# Designing a minibinder for ribosomal silencing factor RsfS

How does a small protein cover greasy side chains when charged ones sit right beside them? Burying hydrophobic surface is generally favorable, but stripping water from a charge is costly unless a partner replaces it. This site on RsfS, a ribosomal silencing factor from Actinomycetota, mixes both kinds of surface, and we approach it with a 67-residue helical minibinder. Every structure and binding effect described here is a computed prediction, not a measurement.

Target: MRPAPEPVSGAEGAGGLAERIAAIASDRKAEDIRVLEVGDLVGYTDQFVICTGNTERHTKAIHDAIYRELKDEGLMPRRVEGDREARWILMDYLECVIHIFTPEARGYYRLEQLWGEAPARAVD

Starting binder: QEEEEKEEVIEEAEEVMEEAEEKAKKKPAAARLALLAQIVKDAVKDGFLSPKEGRRMLAYIRELINQ

Predicted complex (target, then binder):
Amino acid sequence: MRPAPEPVSGAEGAGGLAERIAAIASDRKAEDIRVLEVGDLVGYTDQFVICTGNTERHTKAIHDAIYRELKDEGLMPRRVEGDREARWILMDYLECVIHIFTPEARGYYRLEQLWGEAPARAVD
Amino acid sequence: QEEEEKEEVIEEAEEVMEEAEEKAKKKPAAARLALLAQIVKDAVKDGFLSPKEGRRMLAYIRELINQ
């Protein structure tokens, strides 16, 4: 038996995958989860999902949950970077790119420049 | 050895930044890839990313520049 992702994600272009990813991250206790509409700003994807794990182990756990649950639904990322050291993990699912940071990485590198004034909503 | 690898990645990041800025002349959104490359450069310089992870992120950025 598999979930019925198409009915739930029938409006996937409007936020289906990003919302799914944000929900997984929330379930794993990620902090400061944001979904940003970046298509007009960055050009290579439609949305960012940005969140924080307290430690490298926590960022890895968030990554692992996202990777596993989406794989079970038949979705694989085009690219995953940073998952070994896990201070900044990037997961590119084409229409959506996930950034998972430790708190130090999130605040230190002024990473908000990546999303500028993109429309954003907090999750959870 | 690590310091030599860092400097190689820093130089590579600067090249990627130039490539992104050139792309931005036609596709202004590509300027954000230059910002991402700058962040990778700083992260490697400060030890937040290893040189190996930095090179992988720069390769990713190059792929985005060229798609």

Mutations always refer to the binder. Each design is compared with the baseline, the best sequence so far.

## E63A

Problem: E63, on binder helix 3, forms a salt bridge with target R79. What is the expected effect of E63A?

Solution: Binding is likely to be greatly impaired, so the baseline stays. A63 makes no lasting contact with the target. A methyl group offers neither charge nor reach, which suggests that the bridge matters.

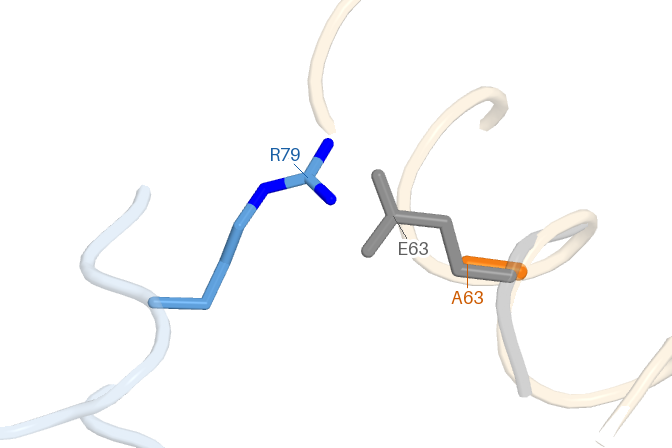
E63A beside target R79, with the old side chain in gray, the new one in orange and target residues in blue. These views use one predicted model apiece and draw its polar contacts as dashes; the text counts only contacts that most of the models share.

## E63K

Problem: E63K reverses the charge that pairs with target R79. True or false: this costs the binder some binding.

Solution: True, a large loss is predicted, and we keep E63. The binder has no reliable placement, plausibly because lysine and arginine repel each other.

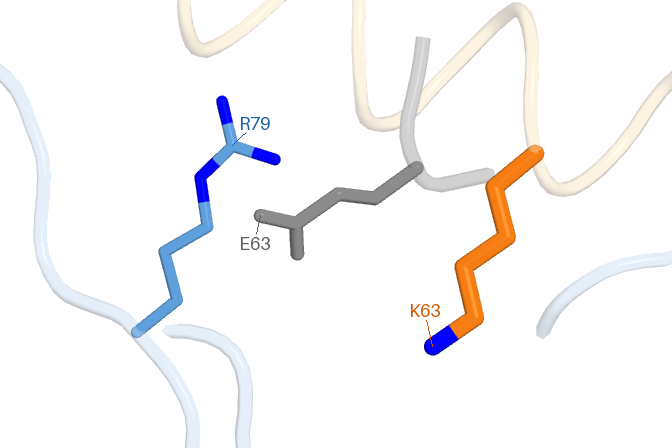
E63K with target R79.

## Y60E

Problem: Y60, on binder helix 3, lies against target R79 and L90 and hydrogen-bonds to D92. Briefly, what does Y60E do to binding?

Solution: It impairs predicted binding severely and is discarded. The pose is uncertain, but glutamate probably fails to replace the ring's packing and would bring a negative charge toward target D92.

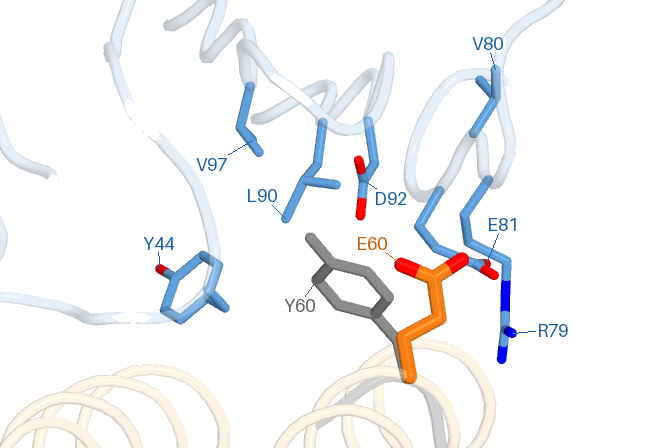
Y60E laid onto the earlier pose, near target R79, L90 and D92.

## A43I and E53T

Problem: Binder A43, on helix 2, touches target Y109. E53, on helix 3, meets target G82 and hydrogen-bonds to the backbone of E85, despite their like charges. If we make A43I and E53T, do we lose affinity?

Solution: Yes, predicted affinity falls sharply, and neither is kept. No trustworthy pose emerges. Isoleucine may crowd target Y109, or threonine may fall short of the backbone; the pair cannot tell us which.

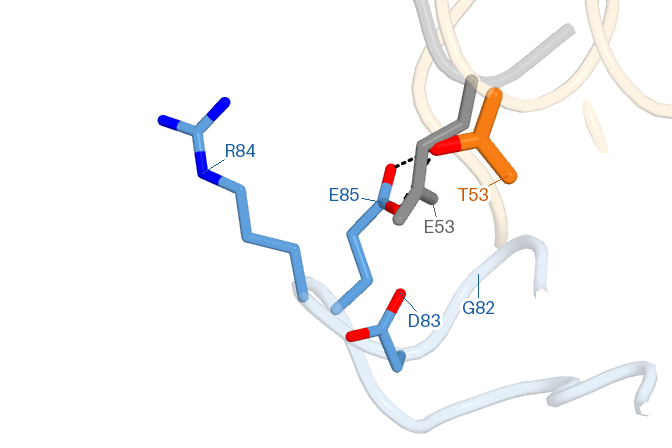
E53T beside the target loop from G82 to E85.

## L33Q and E63D

Problem: L33, on binder helix 2, rests on target Y44, while E63 pairs with target R79. What outcome should we expect from L33Q with E63D?

Solution: Binding is likely much weaker, so the baseline holds. Both contacts survive, although binder L36 loses target L114 and binder F48 loses Y109. A polar amide may suit target Y44 poorly, or the shorter acid may shift the binder.

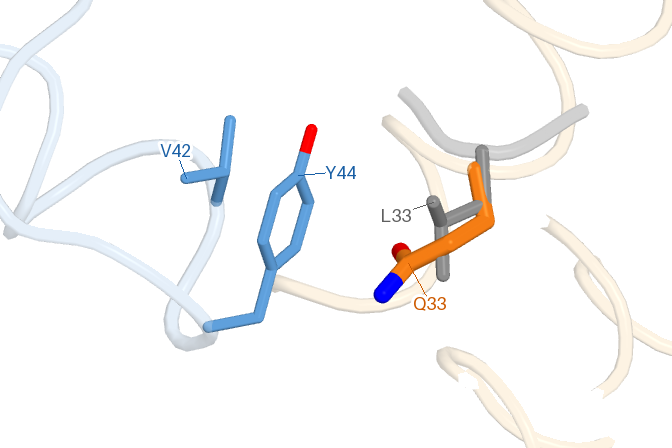
L33Q near target V42 and Y44.

## R32K and F48M

Problem: R32, on binder helix 2, touches target V42 and hydrogen-bonds to the Q113 backbone. Binder loop residue F48 contacts target R87, E104, A105 and Y109. True or false: R32K with F48M weakens binding.

Solution: False; the pair gains predicted binding and becomes the baseline. K32 keeps target V42, adds W115, hydrogen-bonds to the L114 backbone and forms a salt bridge with E117. M48 keeps a backbone hydrogen bond to target R87 and lies against E104 and Y108. The new bridge is an attractive explanation, but either mutation could be responsible.

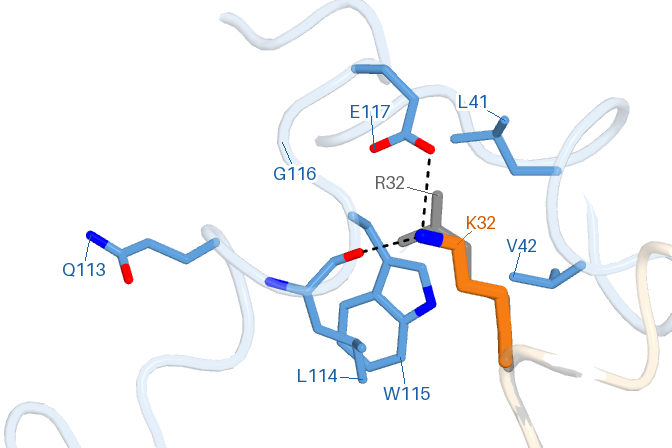
R32K with target V42, L114, W115 and E117.

## Y60G and L64F

Problem: Binder Y60 contacts target R79, L90 and D92, and L64, one turn along, touches target Y44. In brief, how do Y60G and L64F affect binding?

Solution: They impair it greatly in the prediction and are dropped. The binder's position is unresolved. Glycine removes the ring and tends to destabilize helices, while phenylalanine might add crowding.

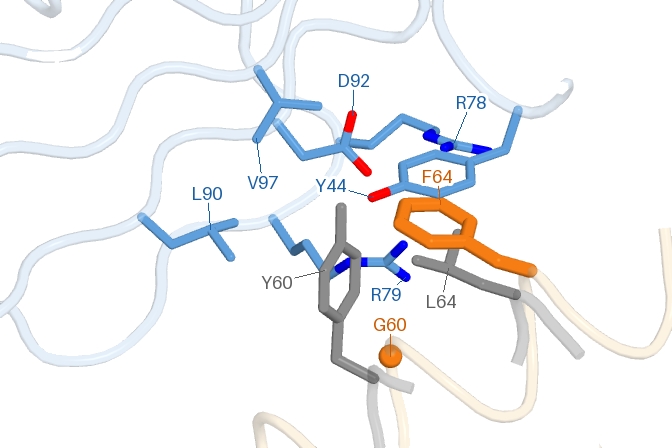
Y60G and L64F near target Y44, R79, L90 and D92.

## M57F and A59S

Problem: On binder helix 3, M57 touches target E81 and W88, while A59 only grazes R79. Do we lose affinity with M57F and A59S?

Solution: No, we are predicted to gain it, and both enter the baseline. F57 keeps the old partners and adds target G82 and L90, while S59 remains peripheral. The broad ring probably covers this patch more fully, although it is not tested alone.

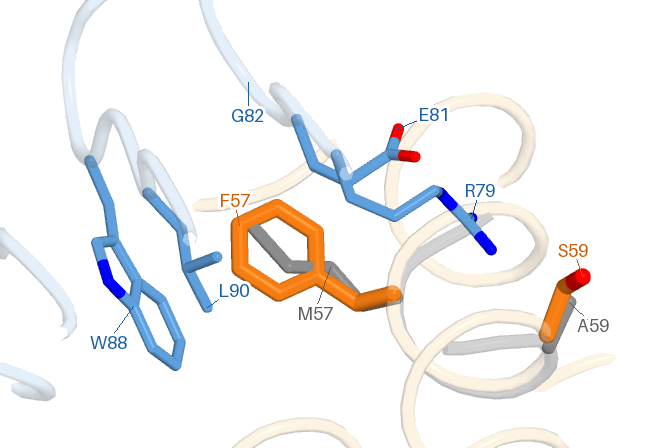
M57F and A59S with target R79, E81, G82, W88 and L90.

## Y60I

Problem: Y60I puts a branched hydrocarbon where the binder's tyrosine meets target R79, L90 and D92. What is the expected result?

Solution: Binding is likely far poorer, so Y60 stays. No dependable pose is found. Hydrophobicity alone seems insufficient, since isoleucine lacks the flat ring and cannot hydrogen-bond to target D92.

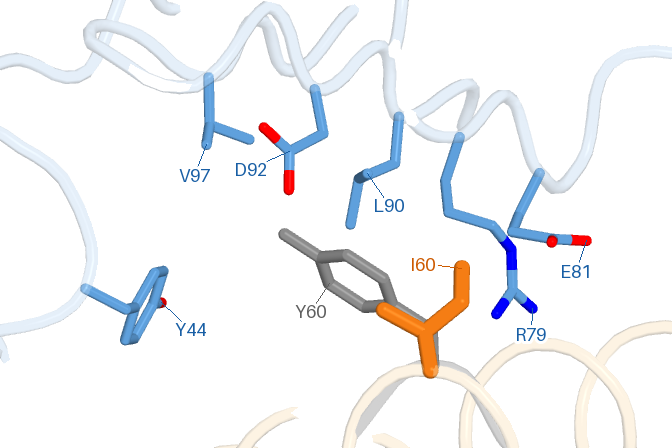
Y60I superimposed on the earlier pose, beside target R79, L90 and D92.

## D42E

Problem: In the current baseline, D42 on binder helix 2 forms a salt bridge with target R110. True or false: D42E costs binding.

Solution: False; predicted binding is retained, but without a gain we keep D42. E42 lacks the bridge and hydrogen-bonds through its backbone to target Y108. This particular charge pair appears dispensable.

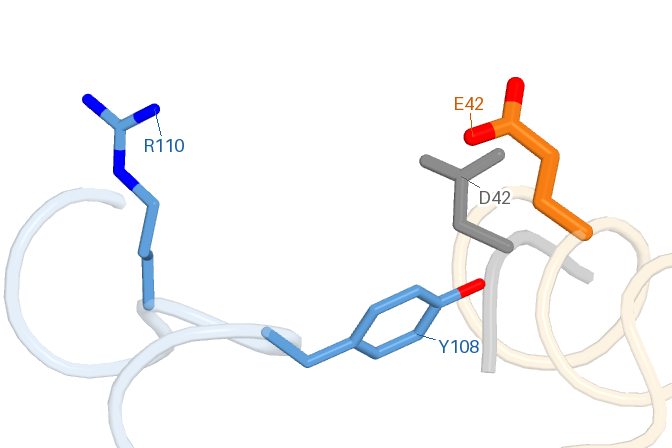
D42E with target Y108 and R110.

## S59Q and Y60W

Problem: Binder S59 skims target R79, and Y60 sits against R79 and L90 while hydrogen-bonding to D92. Briefly, what do S59Q and Y60W mean for binding?

Solution: They are predicted to impair it heavily, and neither is kept. Q59 stays marginal. W60 preserves the hydrogen bond and reaches target V97 and H99 as well as R79 and L90, while binder K32 loses V42. These contacts do not explain so large a drop, and more contact need not mean a better fit.

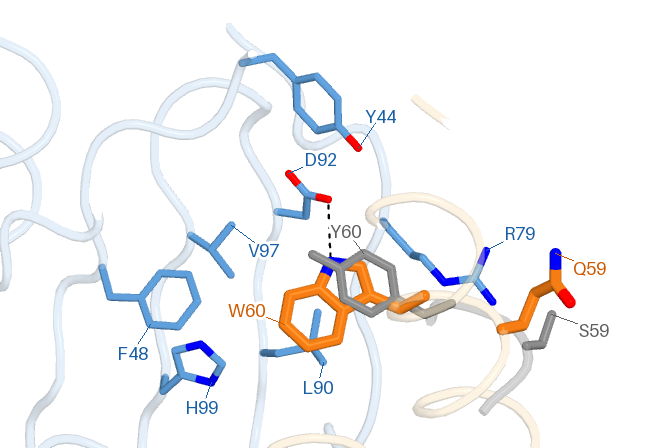
Y60W and S59Q near target R79, L90, D92, V97 and H99.

## F57H

Problem: Binder F57 covers target E81, G82, W88 and L90. If we make F57H, do we lose affinity?

Solution: Yes, computed affinity falls steeply, so F57 remains. H57 loses target G82, and a salt bridge between binder R56 and target E81 disappears. The smaller, more polar ring is probably a poor match for target W88 and L90.

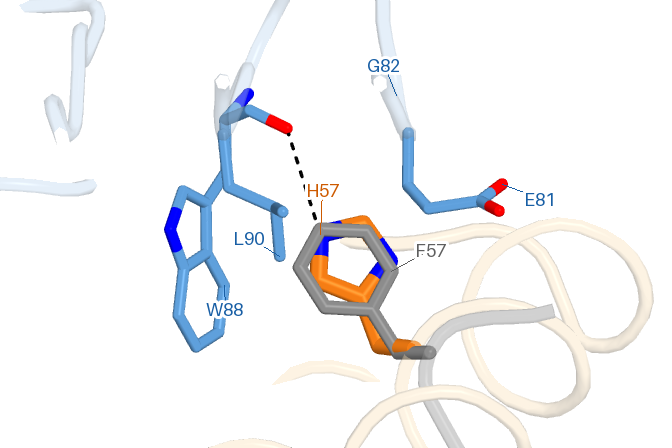
F57H against target E81, G82, W88 and L90.

## E63Q and L64Q

Problem: Binder E63 pairs with target R79, and L64 leans on target Y44. How should E63Q with L64Q compare with the baseline?

Solution: Binding is likely impaired, plainly though not drastically, and the pair is set aside. Q63 hydrogen-bonds to target R79, while Q64 keeps Y44 and hydrogen-bonds to R78. These neutral bonds may not repay the loss of a charge pair and a hydrophobic side chain.

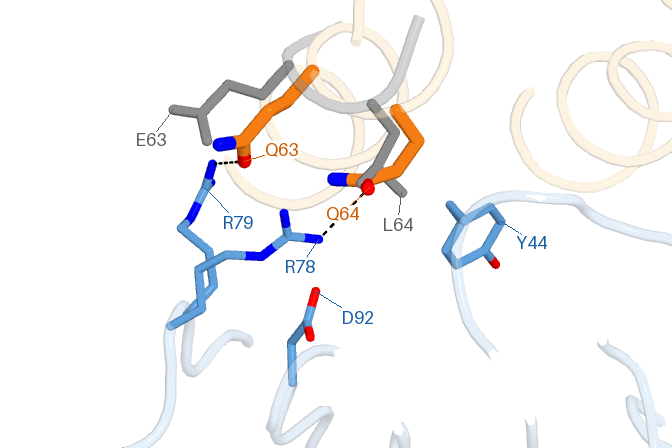
E63Q and L64Q with target Y44, R78 and R79.

## L35E

Problem: L35, on binder helix 2, touches target L114 in the baseline. True or false: L35E gives up some binding.

Solution: False; predicted binding improves, and this becomes the baseline. E35 still touches target L114. Binder D42 and M48 pick up target Y108, while K32 loses V42 and I39 loses W88 and L114. That exchange offers no clear explanation. Perhaps glutamate's hydrocarbon stem supplies enough packing while its charge stays in water.

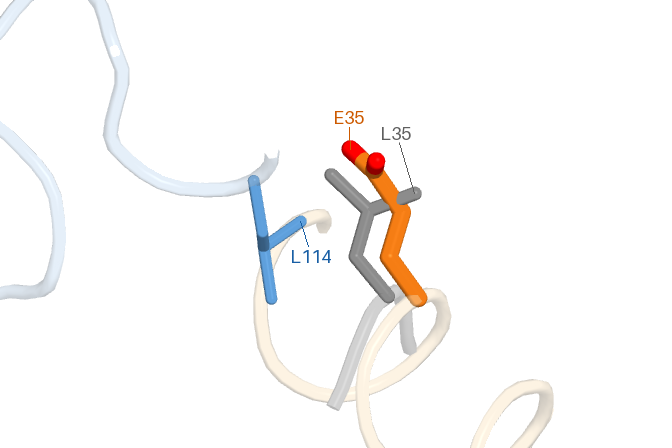
L35E beside target L114.

## A43G and F57N

Problem: Binder A43 meets target Y109, and F57 spans target E81, G82, W88 and L90. In short, what do A43G and F57N do to binding?

Solution: They impair modelled binding severely and are discarded. The binder cannot be placed with confidence. Both mutations remove hydrophobic surface, and glycine may loosen helix 2, so either could contribute.

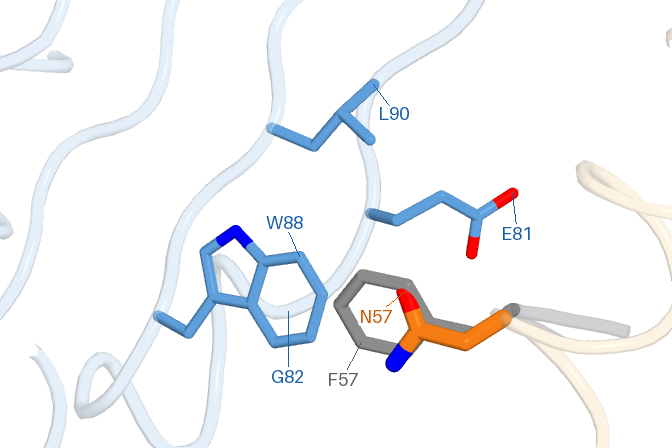
F57N near target E81, G82, W88 and L90.

## L49M and E63D

Problem: Binder loop residue L49 now only brushes target E85, W88 and Y109, while E63 bridges to target R79. Do L49M and E63D cost us affinity?

Solution: No, predicted affinity is about the same, and the baseline stands. M49 settles against target W88, and D63 keeps the salt bridge. Aspartate seems acceptable here, which casts suspicion on L33Q in the earlier pairing, although the backgrounds differ.

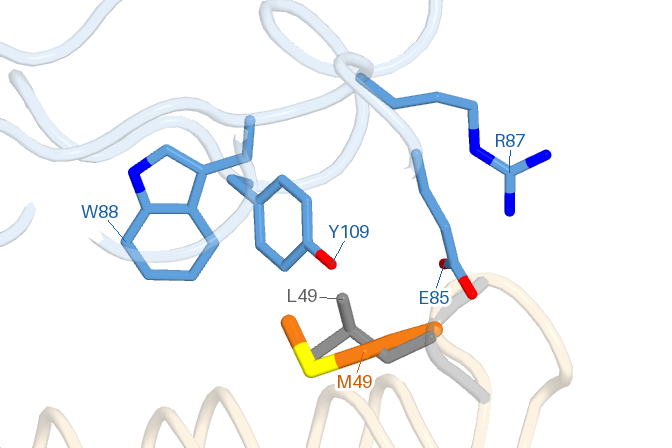
L49M with target E85, R87, W88 and Y109.

## What RsfS wants from a binder

The best design carries R32K, L35E, F48M, M57F and A59S. It has a confidently modelled interface and is predicted to bind far better than the starting sequence.

Final binder: QEEEEKEEVIEEAEEVMEEAEEKAKKKPAAAKLAELAQIVKDAVKDGMLSPKEGRRFLSYIRELINQ

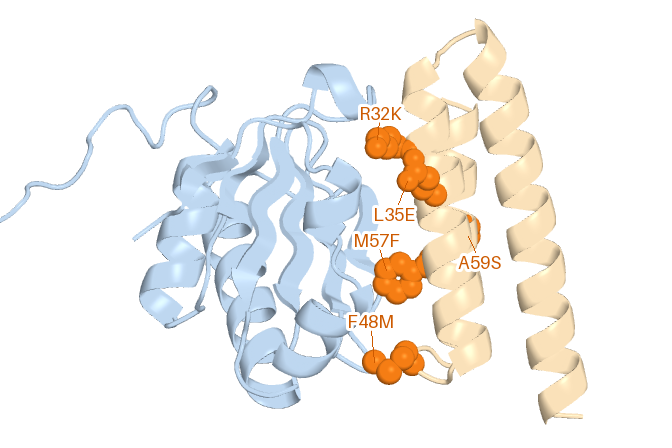
The final complex, with the target in pale blue, the binder in pale orange and side chains that differ from the start as orange spheres.

The clearest preferences lie on binder helix 3. The predictions favor phenylalanine at 57, over target W88 and L90; tyrosine at 60, against target R79 and L90 and hydrogen-bonded to D92; and an acid at 63, paired with target R79. Every design that replaces Y60 fares far worse, even with another aromatic.

On helix 2, the favored design has lysine at 32 reaching target E117, glutamate at 35 beside target L114, and alanine at 43 against target Y109, with methionine at 48 in the following loop. Binder L33 and L64 contact target Y44, and L36 and V40 contact target W88. Evidence for positions 32, 33, 43, 48 and 64 comes only from paired mutations, and 36 and 40 are untested. Positions 42 and 49 appear to tolerate conservative changes.

The predictions argue against removing or reversing the charge at 63, putting a polar residue at 57, or assuming that additional contacts always help.